# Designing a minibinder against Bordetella parapertussis DsbA

The target is the thiol:disulfide interchange protein DsbA from Bordetella parapertussis.

Target sequence: QGAQQYVNINPPMPSDTPGKIEVLEFFAYTCPHCAAIEPMVEDWAKTAPQDVVLKQVPIAFNAGMKPLQQLYYTLQALERPDLHPKVFTAIHTERKRLFDKKAMGEWAASQGVDRAKFDSVFDSFSVQTQVQRASQLAEAAHIDGTPAFAVGGRYMTSPVLAGNDYAGALKVVDQLIVQSRK

Starting binder sequence: MKFTEEKAEELMERLKRRLKGERVEISEYYFDEETGRAYLFYHESRPGGPVAAAAGETEEEVLRQLREFIER

Backbone model:
Amino acid sequence: QGAQQYVNINPPMPSDTPGKIEVLEFFAYTCPHCAAIEPMVEDWAKTAPQDVVLKQVPIAFNAGMKPLQQLYYTLQALERPDLHPKVFTAIHTERKRLFDKKAMGEWAASQGVDRAKFDSVFDSFSVQTQVQRASQLAEAAHIDGTPAFAVGGRYMTSPVLAGNDYAGALKVVDQLIVQSRK
Amino acid sequence: MKFTEEKAEELMERLKRRLKGERVEISEYYFDEETGRAYLFYHESRPGGPVAAAAGETEEEVLRQLREFIER
Repeated sequence: QGAQQYVNINPPMPSDTPGKIEVLEFFAYTCPHCAAIEPMVEDWAKTAPQDVVLKQVPIAFNAGMKPLQQLYYTLQALERPDLHPKVFTAIHTERKRLFDKKAMGEWAASQGVDRAKFDSVFDSFSVQTQVQRASQLAEAAHIDGTPAFAVGGRYMTSPVLAGNDYAGALKVVDQLIVQSRK
Repeated sequence: MKFTEEKAEELMERLKRRLKGERVEISEYYFDEETGRAYLFYHESRPGGPVAAAAGETEEEVLRQLREFIER
């Protein structure tokens, strides 16, 4: 048996999607590795099997990262998931400091989002609840680096575990999906 | 000494240049004017390597956290 490119999650994480295998991608908008893998994850998701669902989970290692979690859920709630990869571009290529609500709201408005809606949703109970859930998931999976992938609530892999290889990590995810069906 | 925006920016840009190409690199930084706290985001250079953040009101607090991460 070759070297293992994943770790077990103990205890297993509960599923939010009955009948499907959840693939959780833990990410941070400030992480350049996450920016680098994002186009690959998008392509991977286009061909994912019908019994698999990708869910992205924003992490925070300190209080300064919490607004970044809020940004993700705000854009999702406003039905602008198309802006997700553009946040990475704005931070890492355009060097915009999208790290507080004001800057994020100004940027979102530049992308056609209603500013008043952005501000209201950003501070909403729903977004705060999702942020708390995201942090709980990251703790349950013992996430200490990004990107990282939890598969079926039972296995975790990452580019590090896959030999420092972004595409390799997604290949391991595919293998773990098969393993999750057994 | 507590951070001002200018001091936080100068330190973070210097660290970013100094650590470029090393095992640990600076991703970004943020200074919160309301609290006077600076946040430094950094990562190991290897794909998917550990990421972390330091936070503090002073250079000493932020640098201590960064050094602890580098020395792991």

All structures and outcomes here are computational predictions, and none has been tested by experiment.

## The binder's interface loop and nearby strands

With the starting binder as the parent sequence, what does R46L do in the loop between strands 2 and 3?

Predicted binding is weaker, so the edit is dropped. Binder Leu46 keeps the backbone hydrogen bond to target His33 but loses the contact that Arg46 makes with target Val160. Leucine is hydrophobic, yet it may lack the reach of arginine's long, flexible side chain.

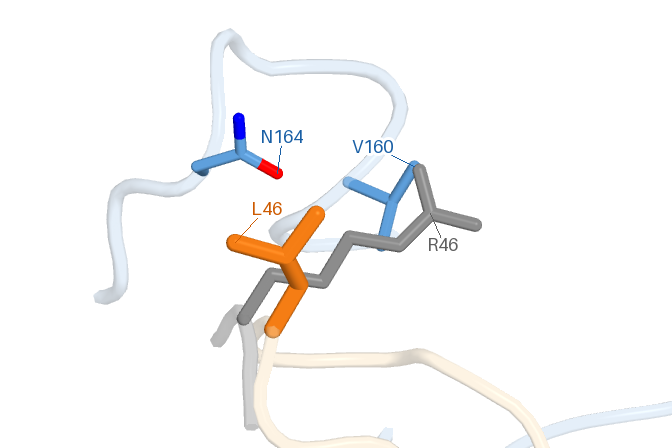
R46L beside target Val160 and Asn164, with the old side chain in gray, the new one in orange and target residues in blue. Each close-up shows one of several predicted models, with close polar atoms joined by dashes; the text goes by what most predictions agree on, which may be fewer bonds.

How does the binder respond to H43F in strand 2?

Computed binding is about the same, and the parent sequence stays. Binder His43 rests against target Pro32, while phenylalanine touches target His33 as well. Elsewhere, binder Pro47 leaves target Asn164 and Tyr166, which may offset the gain.

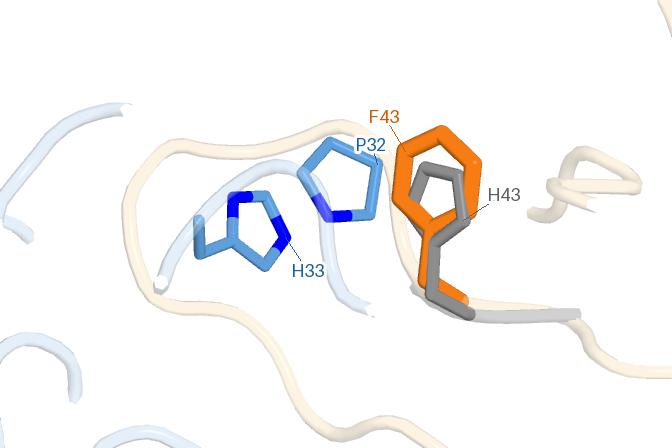
H43F with target Pro32 and His33.

What happens when K16Y in helix 1 accompanies G48L in the loop?

The modelled interface deteriorates, and neither edit is kept. Binder Tyr16 removes a positive charge near target Arg95 but finds no lasting contact. Binder Leu48 meets target Asn164 and Tyr166, in a region that glycine only brushes. However, binder Arg46 loses target Val160 and binder Pro47 loses target Tyr166. Leucine may displace its neighbours, though the edits cannot be judged separately.

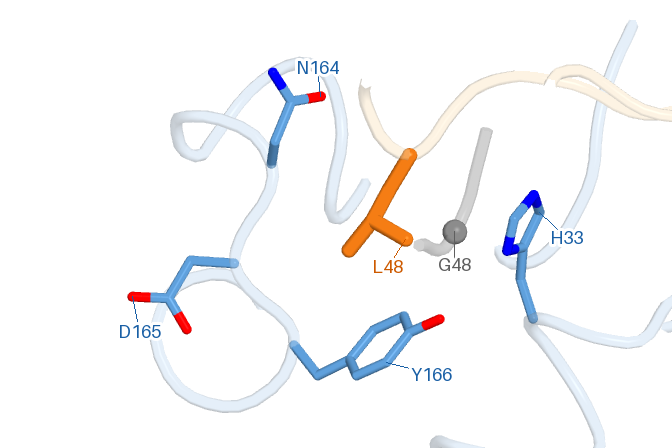
G48L near target His33, Asn164 and Tyr166, with the old binder overlaid on the new pose.

What comes of pairing F41T in strand 2 with G48N?

Computed binding goes down sharply, and the mutant is discarded. It has no reliable placement on the target, so its contacts cannot be read. In the parent sequence, binder Phe41 lies against target Thr30 and Met65, and binder Gly48 skims the surface around target Pro147 and Val160. Losing the ring, crowding the loop or both could be responsible.

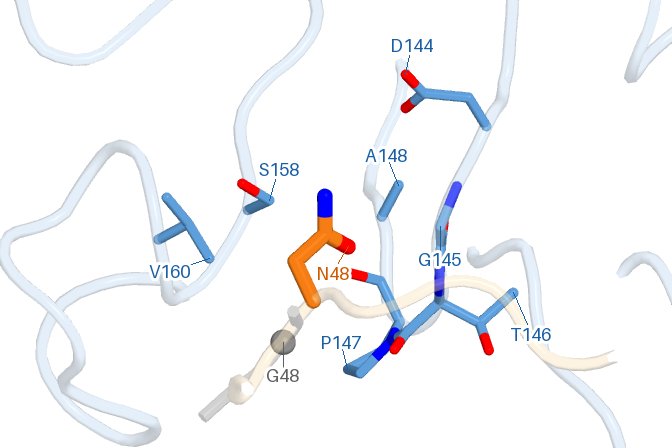
G48N with target Thr146, Pro147, Val160 and their neighbours.

How does a mutant with G49W in the loop and A54L in strand 3 fare?

Predicted binding is far weaker, with no trustworthy bound arrangement, and both edits are dropped. In the parent sequence, binder Gly49 grazes target His33, Gly145, Thr146 and Val160, while binder Ala54 just reaches target Asn62. Light contact need not mean spare room, and either larger side chain may fail to fit.

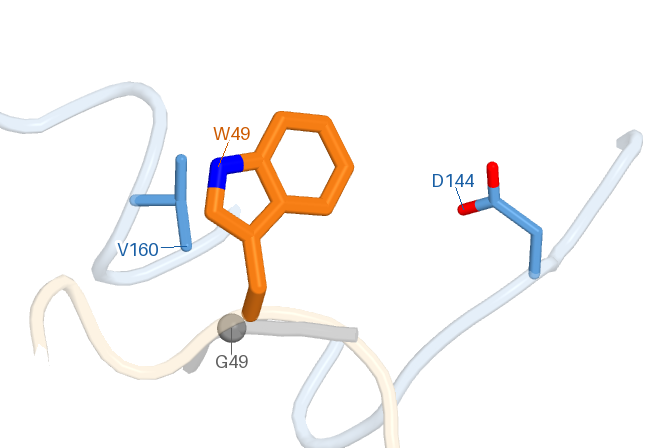
G49W with target Asp144 and Val160.

What does reversing a charge in the loop with R46E do?

The edit is predicted to be harmful, so arginine stays. Binder Glu46 retains the backbone hydrogen bond to target His33 and adds a hydrogen bond to target Asn164. Like leucine, it loses target Val160, and binder Pro47 also parts from target Asn164. The new polar bond apparently does not repay the lost packing.

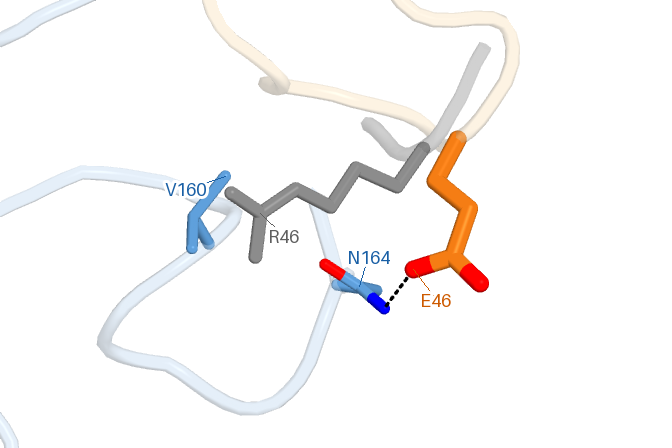
R46E with target Val160 and Asn164.

## The binder's first strand

What is the effect of making E28V and Y29E together?

The pair is predicted to be harmless but brings no gain and is not kept. Binder Glu28 forms salt bridges with target Arg95 and Arg97 and touches target Phe99, whereas Val28 has no stable partner. The binder shifts, and its position 29 trades target Arg97 for a salt bridge to target Arg95 and packing against Phe99. The new glutamate seems to take over much of the old one's role.

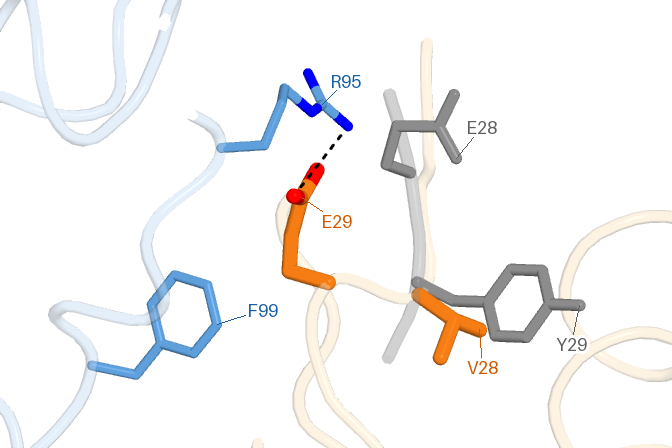
Y29E and E28V near target Arg95 and Phe99, with the old binder overlaid on the new pose.

What if E28R is combined with H43F and the loop edit P50G?

Computed binding goes down, and the parent sequence stands. Binder Arg28 hydrogen bonds to the backbone of target Ile91 and His92, but it gives up glutamate's salt bridges and puts a positive charge near target Arg95. Binder Phe43 again meets target Pro32 and His33, and binder position 50 stays in faint contact. Charge repulsion is a plausible cause, although this mutant does not isolate it.

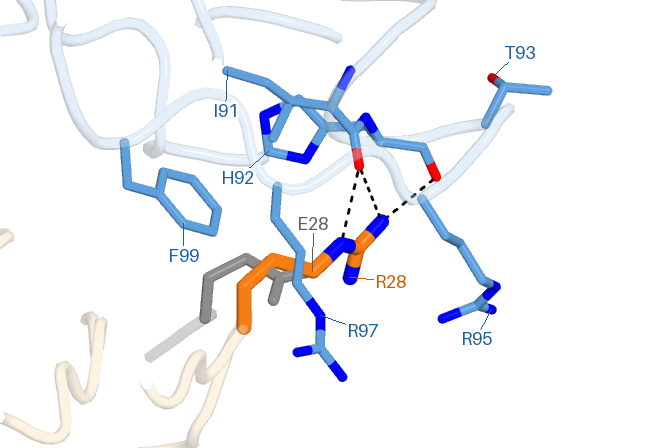
E28R among target Ile91, His92, Arg95, Arg97 and Phe99.

What follows from removing a hydroxyl group with Y30F?

Predicted binding hardly changes, and the edit is not adopted. Binder Phe30 sits against target Phe99 and Asp100 just as tyrosine does, which suggests that the hydroxyl contributes little.

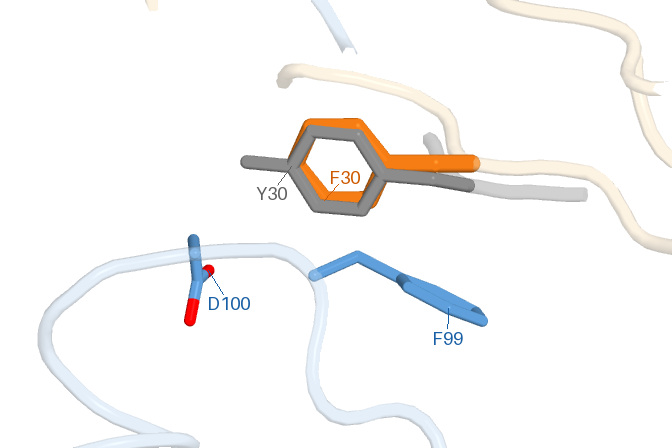
Y30F with target Phe99 and Asp100.

What follows from changing the same ring with Y30H?

The modelled interface improves slightly, and Y30H enters the parent sequence. Binder His30 keeps the contacts with target Phe99 and Asp100, while binder Phe41 gains target Gly64. A smaller, polar ring may suit a site beside an aspartate, but the contacts offer little explanation.

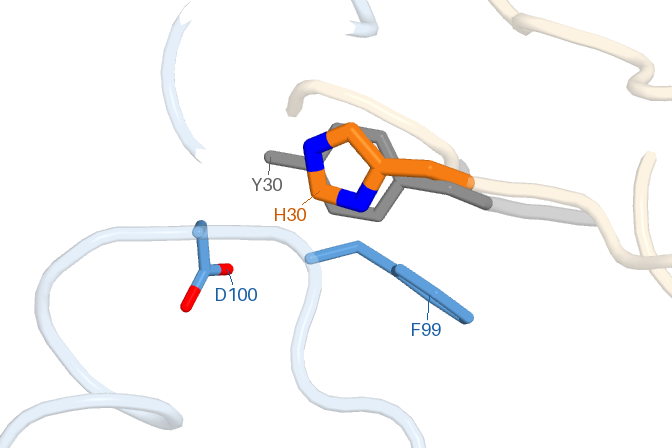
Y30H with target Phe99 and Asp100.

## Across the binder's sheet and adjoining loops

How does H43F perform alongside A53S in strand 3?

Computed binding holds level, so neither edit is taken up here. Binder Ser53 hydrogen bonds to target Asn62, which alanine only grazes. Binder Phe43 contacts target Pro32 and His33, but so does His43 in the current parent sequence. Binder Phe41 loses target Gly64, possibly cancelling any benefit of the new bond.

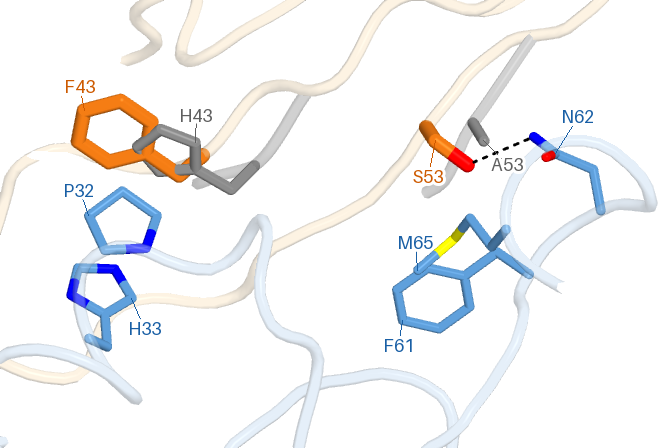
H43F and A53S with target Pro32, His33, Phe61, Asn62 and Met65.

What do S27L in strand 1, Y39I in strand 2 and G48F in the loop do together?

Predicted binding is weaker, and all three are set aside. Unlike glycine, binder Phe48 presses against target His33, Pro159, Val160, Asn164 and Tyr166, but the whole binder sits differently. Its position 39 moves from target Asn62 and Gly64 to target Phe99, and its position 27 loses a light touch on target Thr30 and Pro32. Extensive packing at one spot may come at the expense of the overall fit.

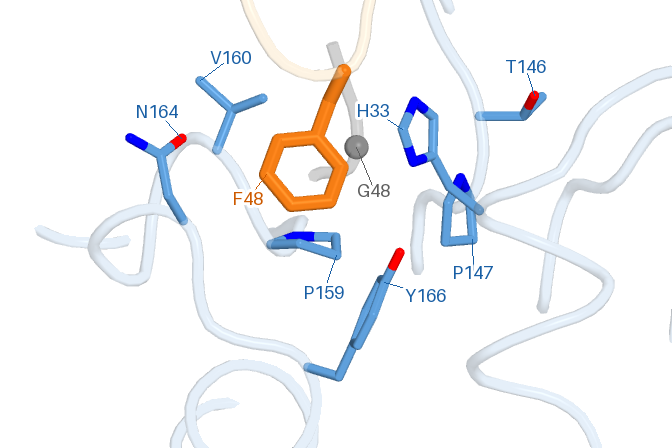
G48F among target His33, Pro159, Val160, Asn164 and Tyr166.

How does P50R in the loop perform alongside A53S?

Computed binding goes up, and both edits join the parent sequence. Binder Ser53 again hydrogen bonds to target Asn62. Binder Arg50, like proline, only skims target Asp144 and Gly145, so its contacts do not explain the gain. Attraction to the aspartate or a freer backbone might help, but neither edit is tested alone.

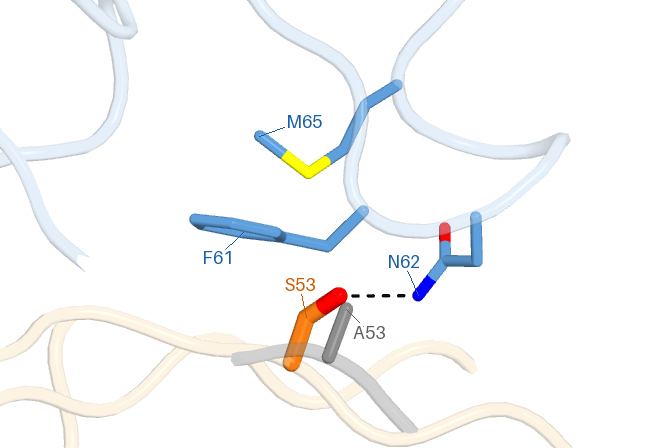
A53S with target Phe61, Asn62 and Met65.

What results from the two hydrophobic edits E28L and S53M?

The modelled interface deteriorates, and the pair is dropped. Binder Leu28 still touches target Phe99 but cannot form salt bridges with target Arg95 and Arg97. Binder Met53 replaces serine's hydrogen bond to target Asn62 with a backbone one and lies against target Asn62 and Gly64. Losing the acid beside a basic patch is a likely cost, though methionine may contribute.

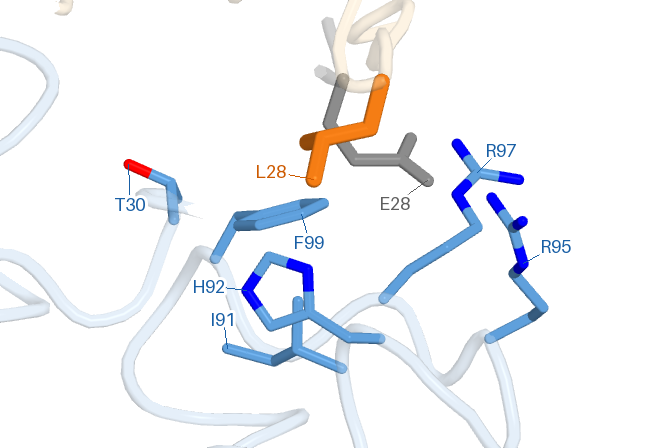
E28L with target Arg95, Arg97, Phe99 and nearby residues.

What does lengthening a side chain in strand 3 with V51L do?

Predicted binding is essentially unchanged, so valine stays. Both side chains nestle against target Cys31 and Phe61, and binder Leu51 adds a hydrogen bond between its backbone and that of target Asp144. This hydrophobic spot appears to accept either size.

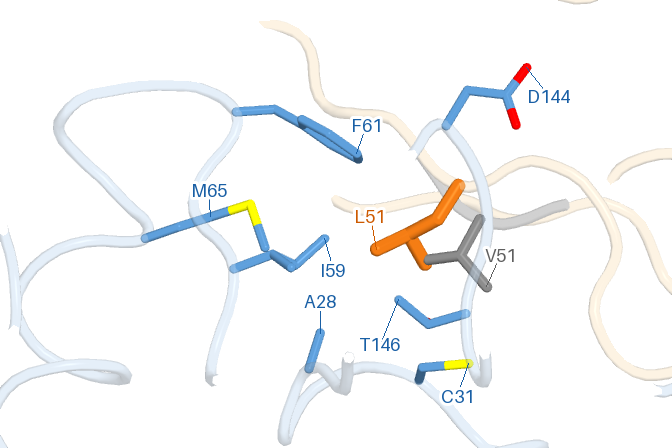
V51L with target Cys31, Phe61, Asp144 and surrounding residues.

What does enlarging a side chain in strand 1 with S27Y do?

This edit is predicted to be harmful and is not kept. Binder Ser27 lightly touches target Thr30, Pro32 and Arg95, whereas tyrosine hydrogen bonds to target His92, Arg95 and the Ile91 backbone. Meanwhile, binder Tyr29 loses its packing against target Arg97, binder Arg46 its backbone bond to target His33, and binder Pro47 its contact with target Tyr166. Making room for the ring may disturb more than it adds.

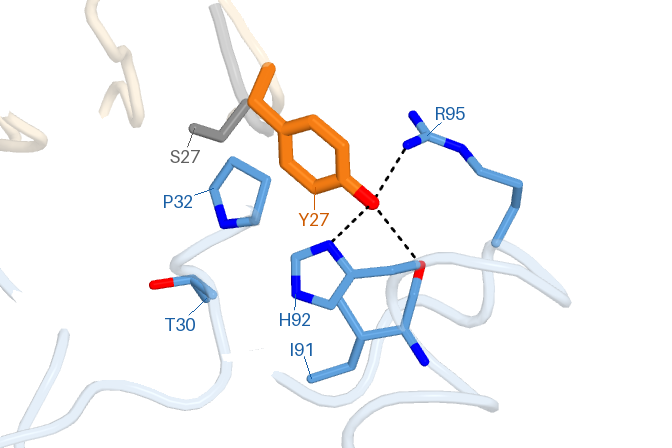
S27Y among target Thr30, Pro32, Ile91, His92 and Arg95.

How does F41T fare when its partner is R46H?

Computed binding goes down steeply, and the mutant is rejected. Binder Thr41 scarcely reaches target Thr30 and loses target Met65. Binder His46 touches target Asn164 but lacks the backbone bond to target His33. Both mutants containing F41T suffer large predicted losses, which points to the phenylalanine ring, although each carries another edit.

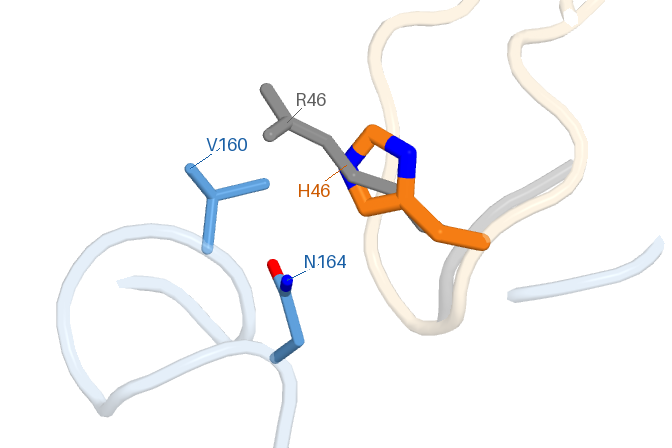
R46H with target Val160 and Asn164.

What happens when H43F is combined with A52N in strand 3 and E22K in the loop before strand 1?

Predicted binding is stronger, and all three edits are carried forward. Binder Phe43 adds target His33 to histidine's contact with target Pro32, and binder Asn52 settles against target Phe61, which alanine only brushes. Binder position 22 has no lasting target contact before or after. Elsewhere, binder Glu9 gains a salt bridge to target Arg97 and binder Ser27 engages target Thr30 and Pro32, while binder Ser53 loses its side-chain bond to target Asn62. Broader packing may explain the gain, but H43F alone is neutral in the starting binder, and no single edit can take the credit.

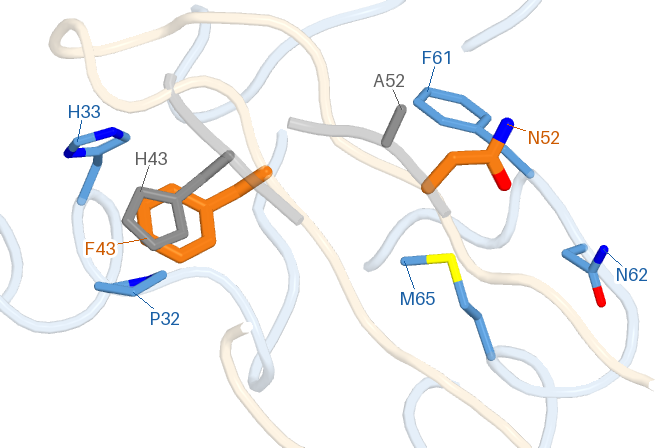
H43F and A52N with target Pro32, His33, Phe61, Asn62 and Met65.

## The whole interface

The best design carries E22K, Y30H, H43F, P50R, A52N and A53S. Its predicted binding is far stronger than the starting binder's, and its interface is modelled with confidence.

Final binder sequence: MKFTEEKAEELMERLKRRLKGKRVEISEYHFDEETGRAYLFYFESRPGGRVNSAAGETEEEVLRQLREFIER

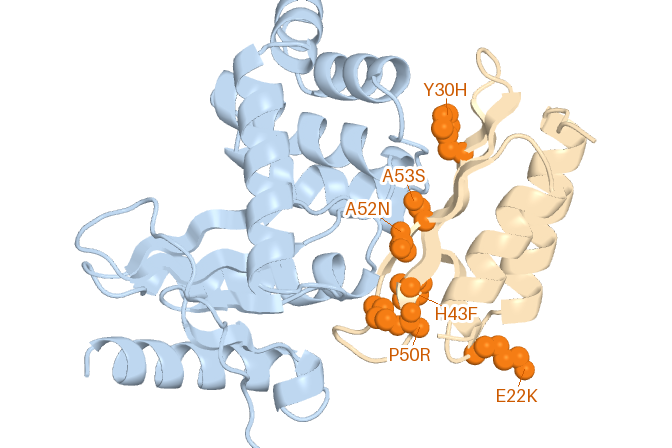
The final complex, with the target in pale blue, the binder in pale orange and side chains that differ from the start as orange spheres.

The predictions favor a hydrophobic centre on the binder's sheet. Binder Phe41 covers target Thr30, Gly64, Met65 and Phe99, a ring at binder position 43 meets target Pro32 and His33, and valine or leucine at binder position 51 fits against target Cys31 and Phe61. Nearby, binder Arg50, Asn52 and Ser53 meet target Asp144, Phe61 and Asn62 respectively, though their predicted benefit appears only in combinations.

On the binder's first strand, the predictions favor an acid within reach of target Arg95, as Glu28 provides, and a ring at position 30 against target Phe99 and Asp100, with histidine slightly ahead. In the binder's loop, they favor keeping Arg46, Pro47, Gly48 and Gly49, a stretch whose backbone hydrogen bonds to target His33, Thr146 and Val160.

The changes to avoid, judging partly from combined edits, are threonine at binder position 41, tyrosine at 27, larger residues at 48 or 49, and removing the acid at 28 without supplying another nearby. In these models, new contacts often fail to help when established ones are lost along the way.